User: The target is the CRISPR-associated endoribonuclease Cas2 from Bathymodiolus thermophilus thioautotrophic gill symbiont.
Target sequence: MKYYVFCFDIADNKVRYRVSRILLDYGDRVQGSVFELALKSHHDIAKILEKINKIINPMTDDVRYYYLSGESLRRSKNLQGERVKQTPAIIIV
Starting antibody Fv, VH (H:) and VL (L:), each numbered sequentially along its chain: VH: QVQLQESGPGLVQPSQSLSITCTVSGFSLDESSVHWVRQSPGKGLEWLGVISANVGENYNAAFISRLSISKDNSKSQVFFKMNSLQTNDTAIYFCVRDSSEDFIFDYWGQGTLVTVSA VL: DVLMTQTPLSLPVSLGDQASISCRSSQTLLLFDDVTLLEWYLQKPGQSPKLLIYKASNRFSGVPDRFSGSGSGTDFTLKISRVEAADLGVYYCFQSLHSPRTFGGGTKLEIK

Computed backbone of the complex, before any changes:
């Protein structure tokens, strides 16, 4: 699995709803506009971005993503010390 | 007319694998996501996972170690495979369409009963 | 996992009565502002579930206006203003904000 953090600032409510629902198929919302995704491959990120680009307004909207792997994945935690959502059998290294 | 139909083995022995085929018509798997939901007396309705129209799969974390979902767009089929079945996996398994506009479960298959017994 | 608690488990009614079914979630279902990811489904005997209400209060296409959903945050209600025979079955609430997506335990609407 490939783990990503998506963040966005989207002005229109209908666009924000659609982007949120697209991302919820691949992961969890962890804050208002912050999502943690688990994808099968890095090629899937391009498909997600293509879907999002078709519906956002680039003059008002911004969508960013950060890939987490290796040490970055292990060191990324919330205030309770919990890691990015992972299956125990796959992620325990 | 949108339809989904599950086809499964009916009876499975413990520790074996379950394979279910969902055949869809009236829509393209390129346009809509398909979800899997099961219904059992012990746990009621459980969401198991989704295969996206264009992108990939997401699974309920409780099942991710033993569940895989795939599809063949040209055959209009979605494939559900779950390994290491136990008796508490006895359930009716549904494939369900996620509408592209409202992201709701607007069409359900009739379900297929899978019984896990020794 | 987000726990979805429905009350009552069984709701006996006479035809023509008003019925009210409660669903409580262990976490807020608010995505943002006025968008709440809470749905209601009806499963009739021998059938698959069918959608009634989405976004807590929106009736799905073809659903009679005697069905209404309300609530916000963690407390939700489905009301049926005049129960008909076609309304009998098991009602489920469902949340799609938190992973895994979870259903309530169901409320059986039955005669008597």
């Amino acid at each position: 699995m490939k783990y990503y953090v998506f963040c966005f600032d989207i002005a229109d409510n209908k666009v924000r709803y659609r982007v949120s629902r697209i991302l919820l198929d691949y992961g969890d919302r962890v804050q208002g506009s912050v999502f943690e995704l688990a994808l099968k491959s890095h090629h899937d990120i391009a498909k997600i971005l293509e879907k999002i680009n078709k519906i956002i307004n680039p003059m008002t909207d911004d969508v960013r993503y950060y890939y987490l792997s290796g040490e970055s994945l292990r060191r990324s935690k919330n205030l309770q010390g919990e890691r990015v959502k992972q299956t125990p059998a796959i992620i325990i290294v | 007319q949108v339809q989904l139909q599950e086809s499964g083995p009916g009876l499975v022995q413990p520790s074996q694998s379950l394979s279910i085929t969902c055949t869809v018509s009236g829509f393209s798997l390129d346009e809509s996501s398909v979800h899997w939901v099961r219904q059992s007396p012990g746990k009621g309705l459980e969401w198991l996972g989704v295969i996206s129209a264009n992108v990939g799969e997401n699974y309920n974390a409780a099942f991710i170690s033993r569940l895989s979902i795939s599809k063949d767009n040209s055959k209009s089929q979605v494939f559900f495979k779950m390994n290491s079945l136990q008796t508490n996996d006895t359930a009716i398994y549904f494939c369900v369409r996620d509408s592209s506009e409202d992201f709701i479960f607007d069409y359900w298959g009739q379900g297929t009963l899978v019984t896990v017994s020794a | 996992d987000v726990l979805m608690t429905q009350t009552p488990l069984s709701l006996p009614v006479s035809l023509g009565d008003q019925a009210s079914i409660s669903c409580r979630s262990s976490q807020t279902l608010l995505l943002f502002d006025d968008v709440t990811l809470l749905e209601w489904y009806l499963q009739k005997p021998g059938q698959s579930p069918k959608l009634l209400i989405y976004k807590a209060s929106n009736r799905f296409s073809g659903v009679p206006d005697r069905f209404s959903g309300s609530g916000s945050g963690t407390d939700f209600t489905l009301k049926i203003s005049r129960v008909e025979a076609a309304d009998l079955g098991v009602y489920y609430c469902f949340q799609s904000l938190h992973s895994p997506r979870t259903f309530g335990g169901g409320t059986k609407l039955e005669i008597k």
The structures, and whether each change raises, lowers or preserves binding, are judged by computation, not measured.
In step 1, what do H:D98Y in CDR-H3 and L:R101A in CDR-L3 do together?

Model: Predicted affinity decreases, so the parent sequence stays as it is. In the parent, H:D98 sits uncomfortably near the target's D25, an acid beside an acid, while L:R101 forms a salt bridge with that same D25. The mutated pair has no reliably modelled placement, so its new contacts can't be read. A likely reason is that alanine, having no charge, gives up the salt bridge.

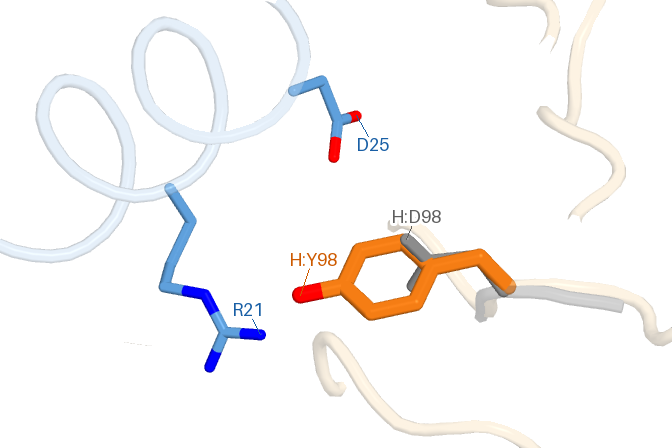
Close-up of H:D98Y laid onto the starting design's pose, with the old side chain gray, the new one orange, and the target's R21 and D25 blue. Each close-up shows one of several predicted models, with close polar atoms joined by dashes; some don't hold up in repeat predictions, and the text doesn't count them.

User: Step 2 brings four light-chain mutations: L:F32R and L:L37F in CDR-L1, and L:S96G and L:R101D in CDR-L3. What happens?

Model: The variant is predicted to bind more weakly, and none of the four is kept. In the parent, L:F32 packs on the target's R16 and Y17, L:L37 packs on R21, L:S96 hydrogen-bonds to R21, and L:R101 pairs with D25. The model gives no dependable view of the replacements. Charge probably matters: L:F32R brings a positive group towards R16, and L:R101D a negative one towards D25. The mutations aren't separated, so the loss belongs to the set.

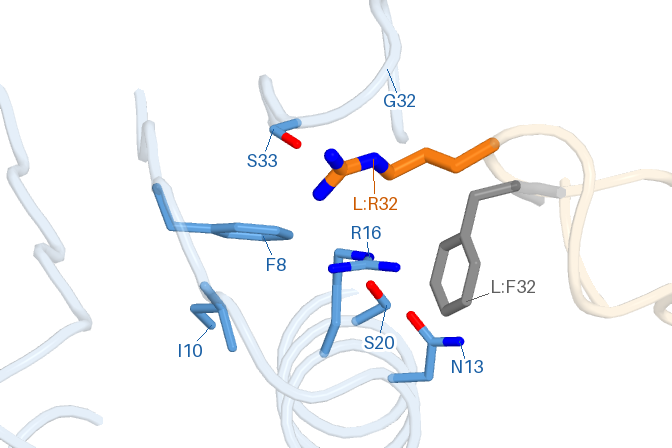
Close-up of L:F32R laid onto the earlier design's pose, with target residues including R16 and S20.

User: Step 3 is a single mutation, L:E39P in CDR-L1. How does it fare?

Model: Predicted affinity is essentially unchanged, and the mutation isn't carried forward. Neither glutamate nor proline at L:39 holds a steady contact with the target. Elsewhere the modelled contacts rearrange: H:D98 gains a salt bridge with the target's R21, and the backbones of H:S100 and H:E101 hydrogen-bond to R21 and Y17. In exchange, the backbone bonds of H:D102 to Y17 and H:F103 to R21 disappear, as does the packing of L:L37 on R21. These gains and losses may roughly cancel.

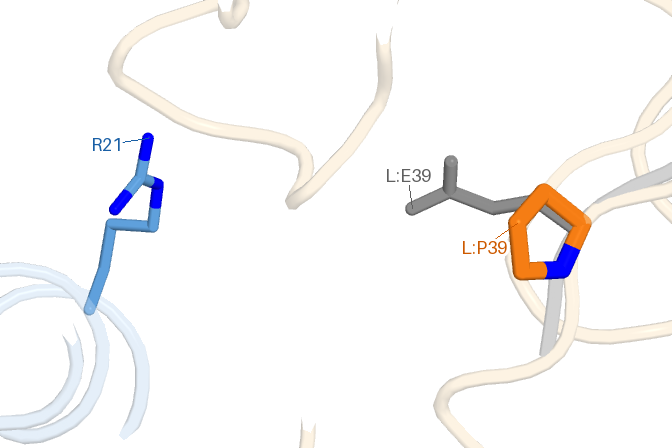
Close-up of L:E39P, with the target's R21.

User: Step 4 combines H:D98I and H:F103I in CDR-H3 with L:L37G in CDR-L1 and L:L97E in CDR-L3. What is the outcome?

Model: This combination is predicted to bind more weakly than the parent sequence, which stands. H:F103 packs on the target's R18, R21 and I22, L:L37 on R21, and L:L97 on R29. Where the new side chains settle is uncertain. Lost bulk is a plausible cause, since isoleucine is smaller than phenylalanine and glycine has no side chain to pack. The glutamate would bring a negative charge towards R29, but any benefit from that can't be seen within this set.

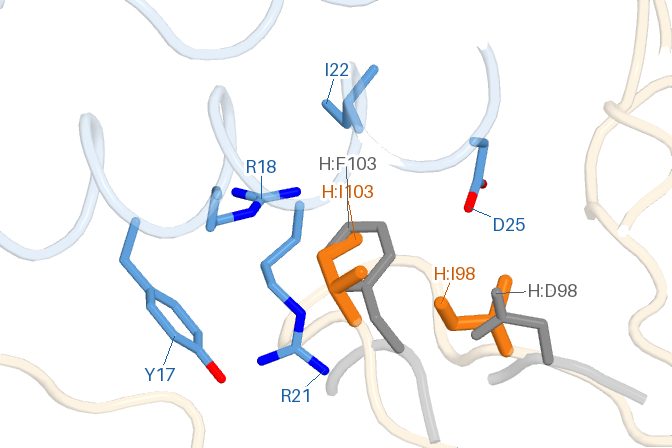
Close-up of H:F103I and H:D98I, with the target's Y17, R18, R21, I22 and D25.

User: Step 5 changes one residue in CDR-H2: H:N58R. Does it matter?

Model: It does: predicted affinity increases, and H:N58R enters the parent sequence. Asparagine's side chain makes one hydrogen bond, to the backbone of the target's D25. Arginine's bonds instead to the backbone of L24 and G27, packs on Y26 and G27, and forms a salt bridge with D28. A longer, positively charged side chain probably suits this spot because it can reach an acid. With only one mutation made, the gain is its own.

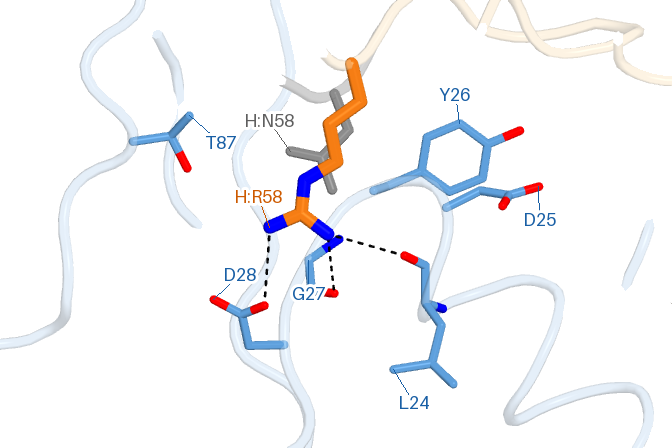
Close-up of H:N58R, with target residues including L24, D25, Y26, G27 and D28.

User: Step 6 pairs H:D102E in CDR-H3 with L:K55R in CDR-L2. What do these two do?

Model: Very little; predicted affinity holds level, and neither is adopted. Both residues face the target's Y17 before and after. Position H:102 keeps its backbone hydrogen bond, which doesn't come from the side chain, and L:55 keeps its packing. Each swap also preserves charge, acid for acid and base for base, which probably explains the flat result.

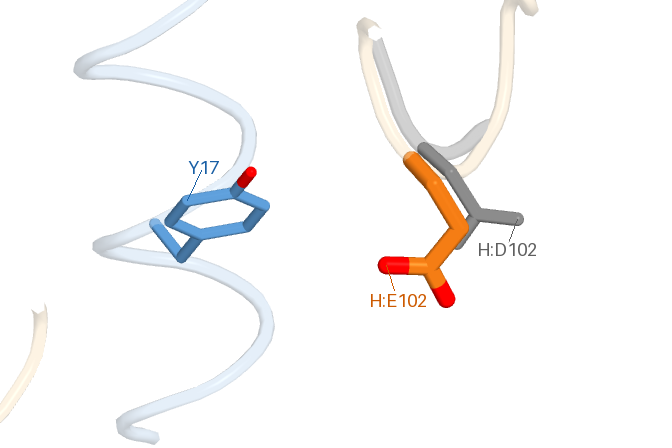
Close-up of H:D102E, with the target's Y17.

User: In step 7, H:S52I in CDR-H2 and L:S96D in CDR-L3 arrive together. How does the pair do?

Model: The pair is predicted to bind more tightly, and both mutations join the parent sequence. H:S52 hydrogen-bonds to the target's Y26 and packs on it; H:I52 gives up that bond and packs on D25 and Y26. On the other chain, L:S96 trades a hydrogen bond to R21 for a salt bridge as L:D96. Nearby, the side chain of H:N54 gains a hydrogen bond to the backbone of K47. The acid probably suits R21's positive charge, though the two mutations' shares can't be split.

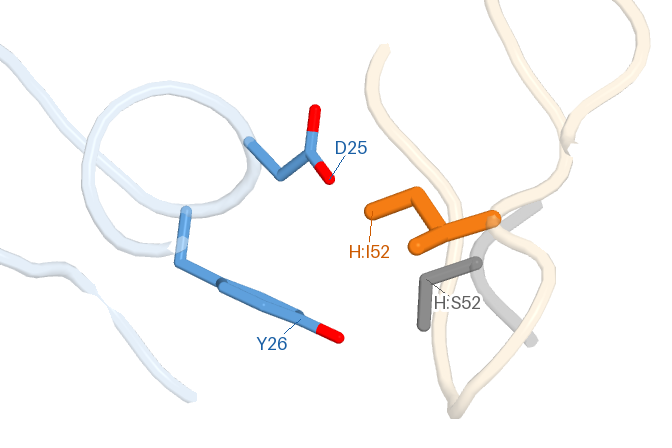
Close-up of H:S52I, with the target's D25 and Y26.

User: Step 8 tests H:I52L in CDR-H2 with L:L31V, L:F32V in CDR-L1 and L:K55R in CDR-L2. What follows?

Model: A large drop in predicted affinity follows, and the parent sequence is unchanged. Before the mutations, H:I52 packs on the target's D25 and Y26, L:L31 on Y17 and S20, L:F32 on R16 and Y17, and L:K55 on Y17. Afterwards the model can't place the interface with confidence. One likely contributor is L:F32V, which replaces an aromatic ring with a much smaller side chain, but nothing here isolates it.

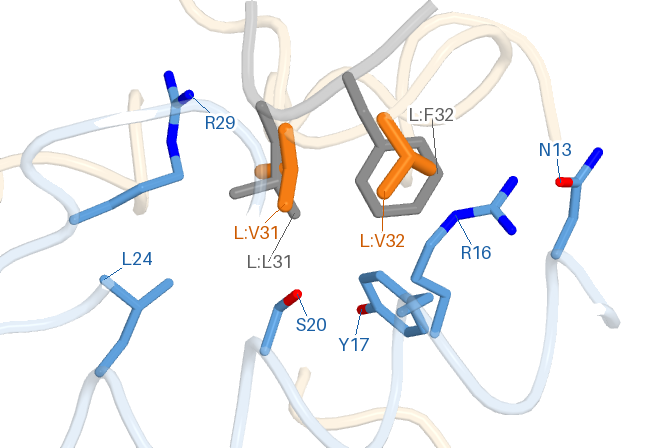
Close-up of L:L31V and L:F32V, with target residues including R16, Y17, S20 and R29.

User: Step 9 places two basic residues, H:N54R in CDR-H2 and L:F32K in CDR-L1. Is that tolerated?

Model: No, the double mutant is predicted to bind much more weakly, and it is dropped. H:N54 uses its side chain to hydrogen-bond to the backbone of the target's K47, and L:F32 packs on R16 and Y17. The new contacts remain unclear. Both mutations bring positive charge towards basic target residues, so repulsion is a reasonable suspicion, with the blame undivided.

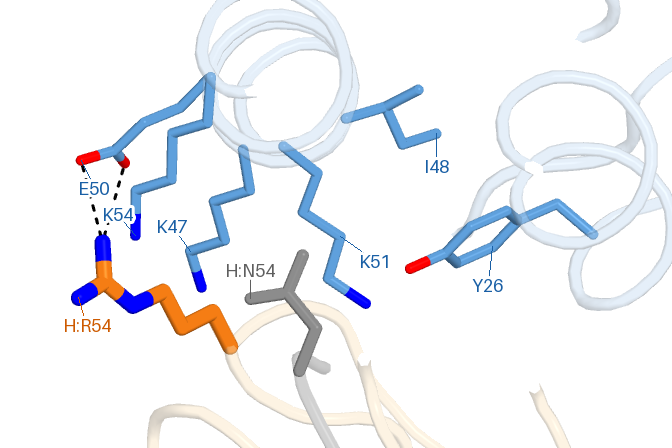
Close-up of H:N54R, with target residues including Y26, K47, I48 and K51.

User: Step 10 makes two trims, H:I52V in CDR-H2 and L:V35A in CDR-L1. What do they do?

Model: Predicted affinity decreases sharply, and both are left out. H:I52 packs on the target's D25 and Y26, while L:V35 packs on Y17. Each replacement is smaller and still nonpolar, so reduced packing against the two tyrosines may be the cause. The size of the fall is hard to explain from that alone, and the variant's own interface is not confidently modelled.

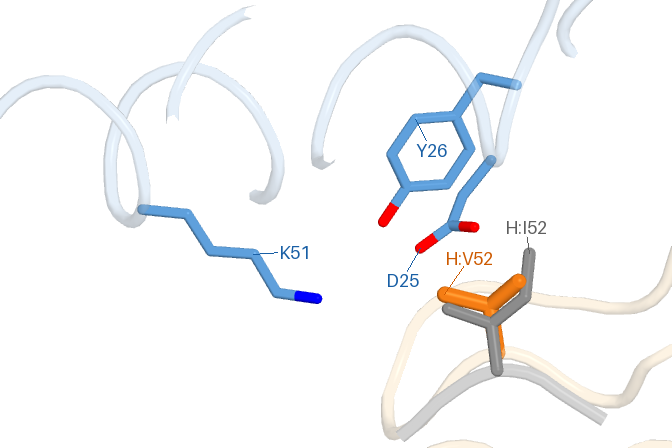
Close-up of H:I52V, with the target's D25, Y26 and K51.

User: Step 11 joins H:F103K in CDR-H3 to L:S99H in CDR-L3. Which way does it go?

Model: Upwards: the model predicts tighter binding, and both mutations are carried forward. H:F103 packs on the target's Y17 and R21, with a backbone hydrogen bond to R21. H:K103 still packs on R21 and adds a salt bridge with D25, although it also lies near the like-charged K51. L:99 only grazes D28 and K85 with either residue. Around them, H:E101 now packs on R18, and H:D102 bonds to Y17 through its side chain and to R21 through its backbone. The lysine's attraction to D25 probably helps, but the histidine's share is unknown.

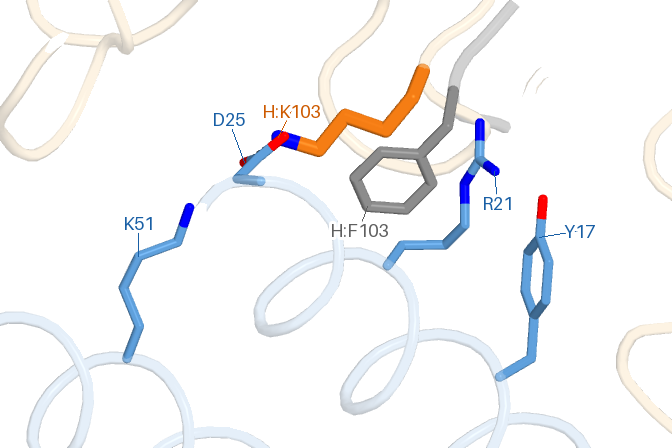
Close-up of H:F103K, with the target's Y17, R21, D25 and K51.

User: Step 12 alters two neighbours in CDR-H2: H:E57V and H:R58E. What becomes of them?

Model: They are predicted to weaken binding greatly, and the parent sequence keeps E57 and R58. Those residues form salt bridges with the target's K40 and D28 respectively. In the variant the whole pose shifts, leaving H:V57 and H:E58 only brushing the stretch from A89 to I92. H:I52 also loses its packing on Y26, and H:N54 its bond to the backbone of K47. A probable reason is charge: valine can't pair with K40, and glutamate would repel D28.

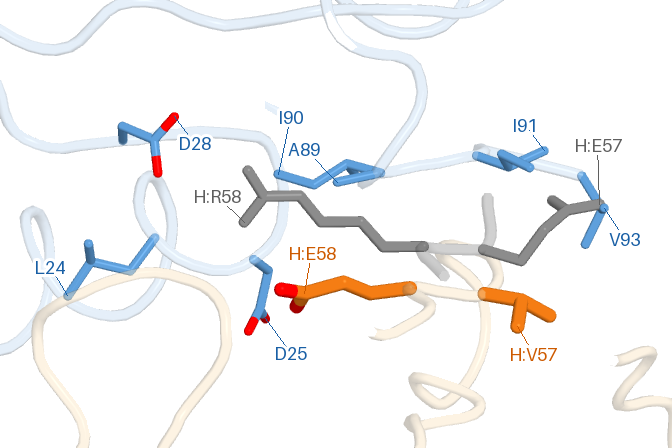
Close-up of H:R58E and H:E57V, with target residues including D28, A89, I90 and I91.

User: Step 13 has four mutations: H:N54I and H:E57D in CDR-H2, H:S100E in CDR-H3, and L:V35I in CDR-L1. What is predicted?

Model: Tighter binding is predicted, and all four enter the parent sequence. H:N54 bonds to the backbone of the target's K47 and packs on that residue; H:I54 instead packs on I22, K47, I48 and K51. H:D57 keeps the salt bridge with K40, L:I35 still packs on Y17, and H:E100 has no steady contact. H:R58 now packs on Y26 and bonds to the backbone of A38, no longer to that of L24 or G27. Nonpolar isoleucine probably suits I22 and I48, but the gain belongs to the group.

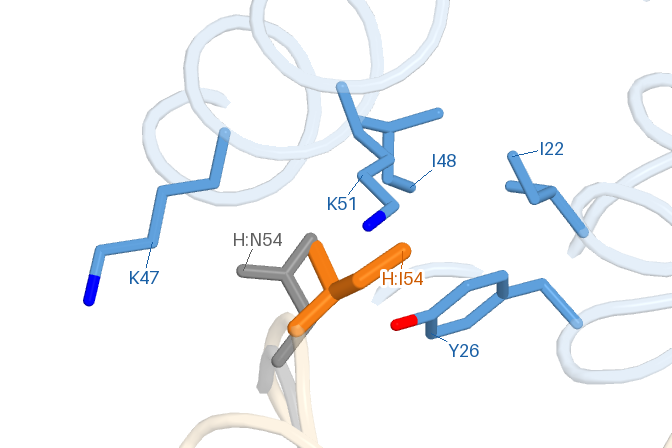
Close-up of H:N54I, with the target's I22, Y26, K47, I48 and K51.

User: Step 14 changes two CDR-L1 residues, L:F32Y and L:L37I. What is their effect?

Model: No real change in predicted affinity, so the parent sequence keeps F32 and L37. L:F32 packs on the target's R16, Y17 and S20. L:Y32 leaves Y17 but still packs on R16 and S20, and its side chain hydrogen-bonds to S20 and to the backbone of G32. L:I37 packs on R21 just as leucine does, and H:E100 picks up a salt bridge with K51. Tyrosine keeps the aromatic ring, which may be why the swap is tolerated.

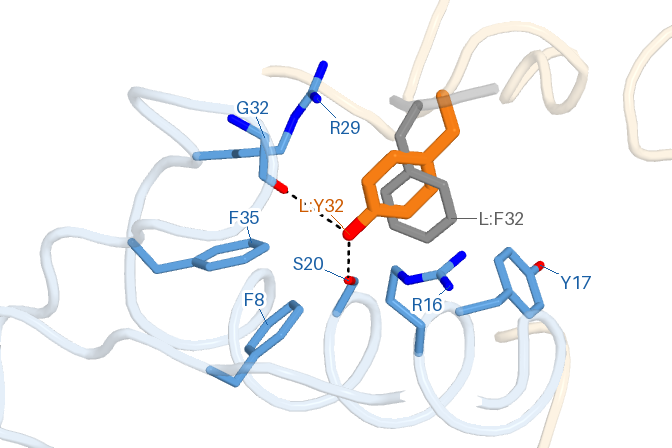
Close-up of L:F32Y, with target residues including R16, Y17, S20 and G32.

User: Step 15 repeats L:F32Y, now with L:D96R in CDR-L3. Does the result differ?

Model: Yes, this pair is predicted to bind more weakly and is not kept. L:Y32 makes the same contacts as in step 14, but L:D96's salt bridge with the target's R21 gives way to an arginine facing an arginine. L:R101 loses its salt bridge with D25, and its side chain bonds to the backbone of L24 instead. H:D102 also loses its side-chain bond to Y17. Repulsion at R21 is the likeliest reason, since L:F32Y sits in a neutral pair in step 14, though L:D96R is never tested alone.

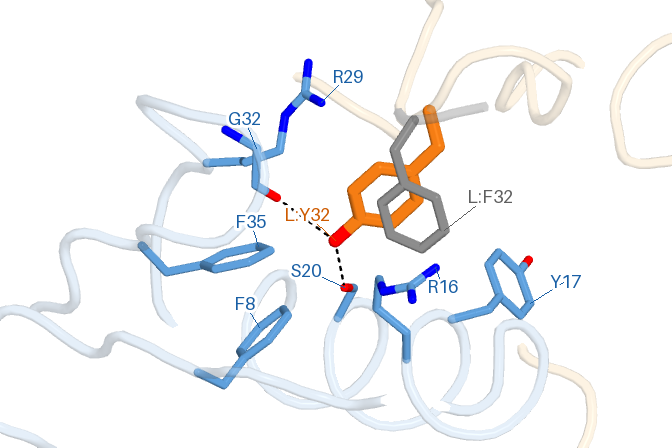
Close-up of L:F32Y beside L:D96R's step partner position, with target residues including R16, Y17, S20 and G32.

User: Step 16 is one mutation, L:L37D in CDR-L1. Does an acid work there?

Model: Not according to the prediction: affinity decreases, and leucine stays. On paper the new contacts look good. L:L37 simply packs on the target's R21, whereas L:D37 forms a salt bridge with R21 and both packs on and hydrogen-bonds to Y17. Yet H:D102 loses its bonds to Y17 and R21, and L:F32 no longer packs on Y17. Those losses may outweigh the gains, but the contacts don't settle it.

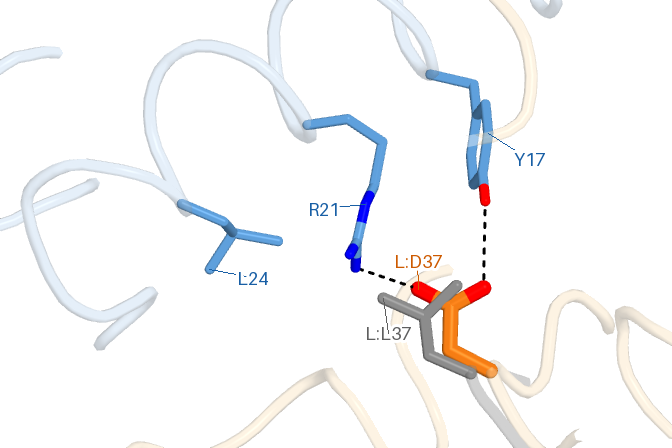
Close-up of L:L37D, with the target's Y17, R21 and L24.

User: Step 17 combines H:I54L in CDR-H2, H:K103M in CDR-H3, and L:L31F and L:L37V in CDR-L1. What happens?

Model: Predicted affinity falls steeply, and the parent sequence stands. There, H:I54 packs on the target's I22, K47, I48 and K51, H:K103 pairs with D25, L:L31 packs on Y17, S20 and R29, and L:L37 packs on R21. The variant's contacts can't be trusted. Uncharged methionine can't form the salt bridge with D25, which probably contributes, but four simultaneous mutations hide their separate effects.

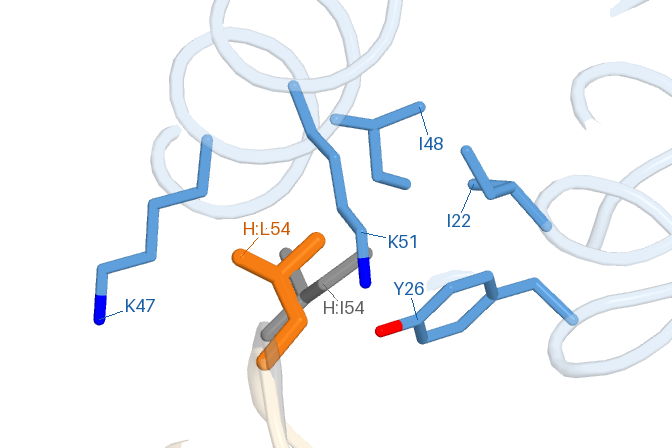
Close-up of H:I54L, with the target's I22, Y26, K47, I48 and K51.

User: Step 18 sets H:I52F in CDR-H2 beside L:L31S, L:F32L and L:L37F in CDR-L1. How does this set fare?

Model: It is predicted to bind far more weakly, and nothing is adopted. H:F52 still packs on the target's D25 and Y26, and L:F37 on R21. However, L:S31 loses steady contact, L:L32 moves to R29 and V30, and the pose shifts. H:R58 also lets go of Y26 and the backbone of A38. Small, polar serine probably can't replace leucine's packing, though the set gives no separate verdict on it.

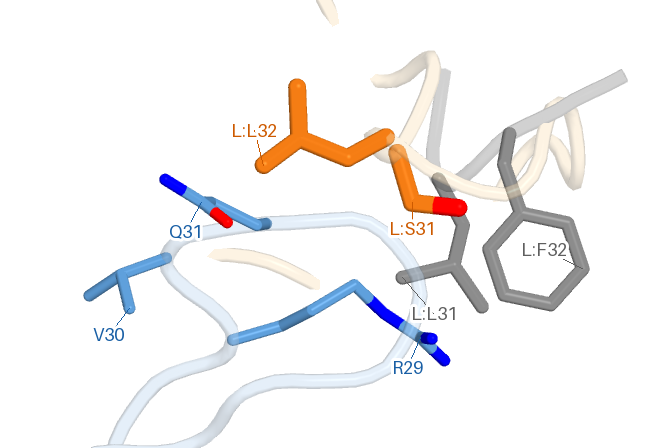
Close-up of L:F32L and L:L31S, with the old binder laid onto the new pose and the target's R29, V30 and Q31.

User: Which sequence is the overall best, and what does this target want from a binder?

Model: The best is the parent sequence set in step 13, with a predicted affinity far above the start's. It carries H:S52I, H:N54I, H:E57D, H:N58R, H:S100E, H:F103K, L:V35I, L:S96D and L:S99H.
Final sequence: VH: QVQLQESGPGLVQPSQSLSITCTVSGFSLDESSVHWVRQSPGKGLEWLGVIIAIVGDRYNAAFISRLSISKDNSKSQVFFKMNSLQTNDTAIYFCVRDSEEDKIFDYWGQGTLVTVSA VL: DVLMTQTPLSLPVSLGDQASISCRSSQTLLLFDDITLLEWYLQKPGQSPKLLIYKASNRFSGVPDRFSGSGSGTDFTLKISRVEAADLGVYYCFQDLHHPRTFGGGTKLEIK

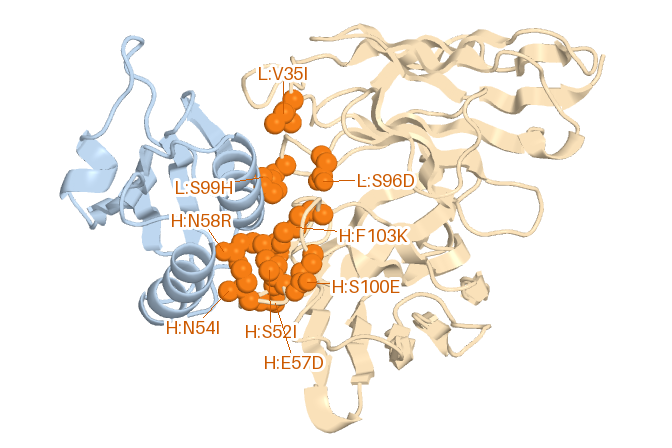
The whole final complex, with the target pale blue, the binder pale orange, and the side chains that differ from the start as orange spheres.

User: And the lessons?

Model: The predictions favor matching charge to a mixed surface. Arginine at H:58 has the clearest support, because it helps alone. An acid at H:57 faces the target's K40, and either glutamate or aspartate appears in favorable sequences. Lysine at H:103 and arginine at L:101 both pair with D25, while aspartate at L:96 pairs with R21. Avoid reversing these charges: the sets that do so at H:58, L:96 or L:101 all lose, though always in company.

Between the charges, the target wants nonpolar packing. Isoleucine is favored at H:52, by Y26, and at H:54, by I22 and I48; the sets with other replacements there do worse. L:32 wants an aromatic ring near R16 and S20: phenylalanine is kept and tyrosine seems tolerated, while sets with basic or smaller aliphatic residues lose. Leucine at L:31 and L:37 is the safe choice. At L:37, aspartate alone is unfavorable even with a salt bridge, so a new contact is no guarantee of a better prediction.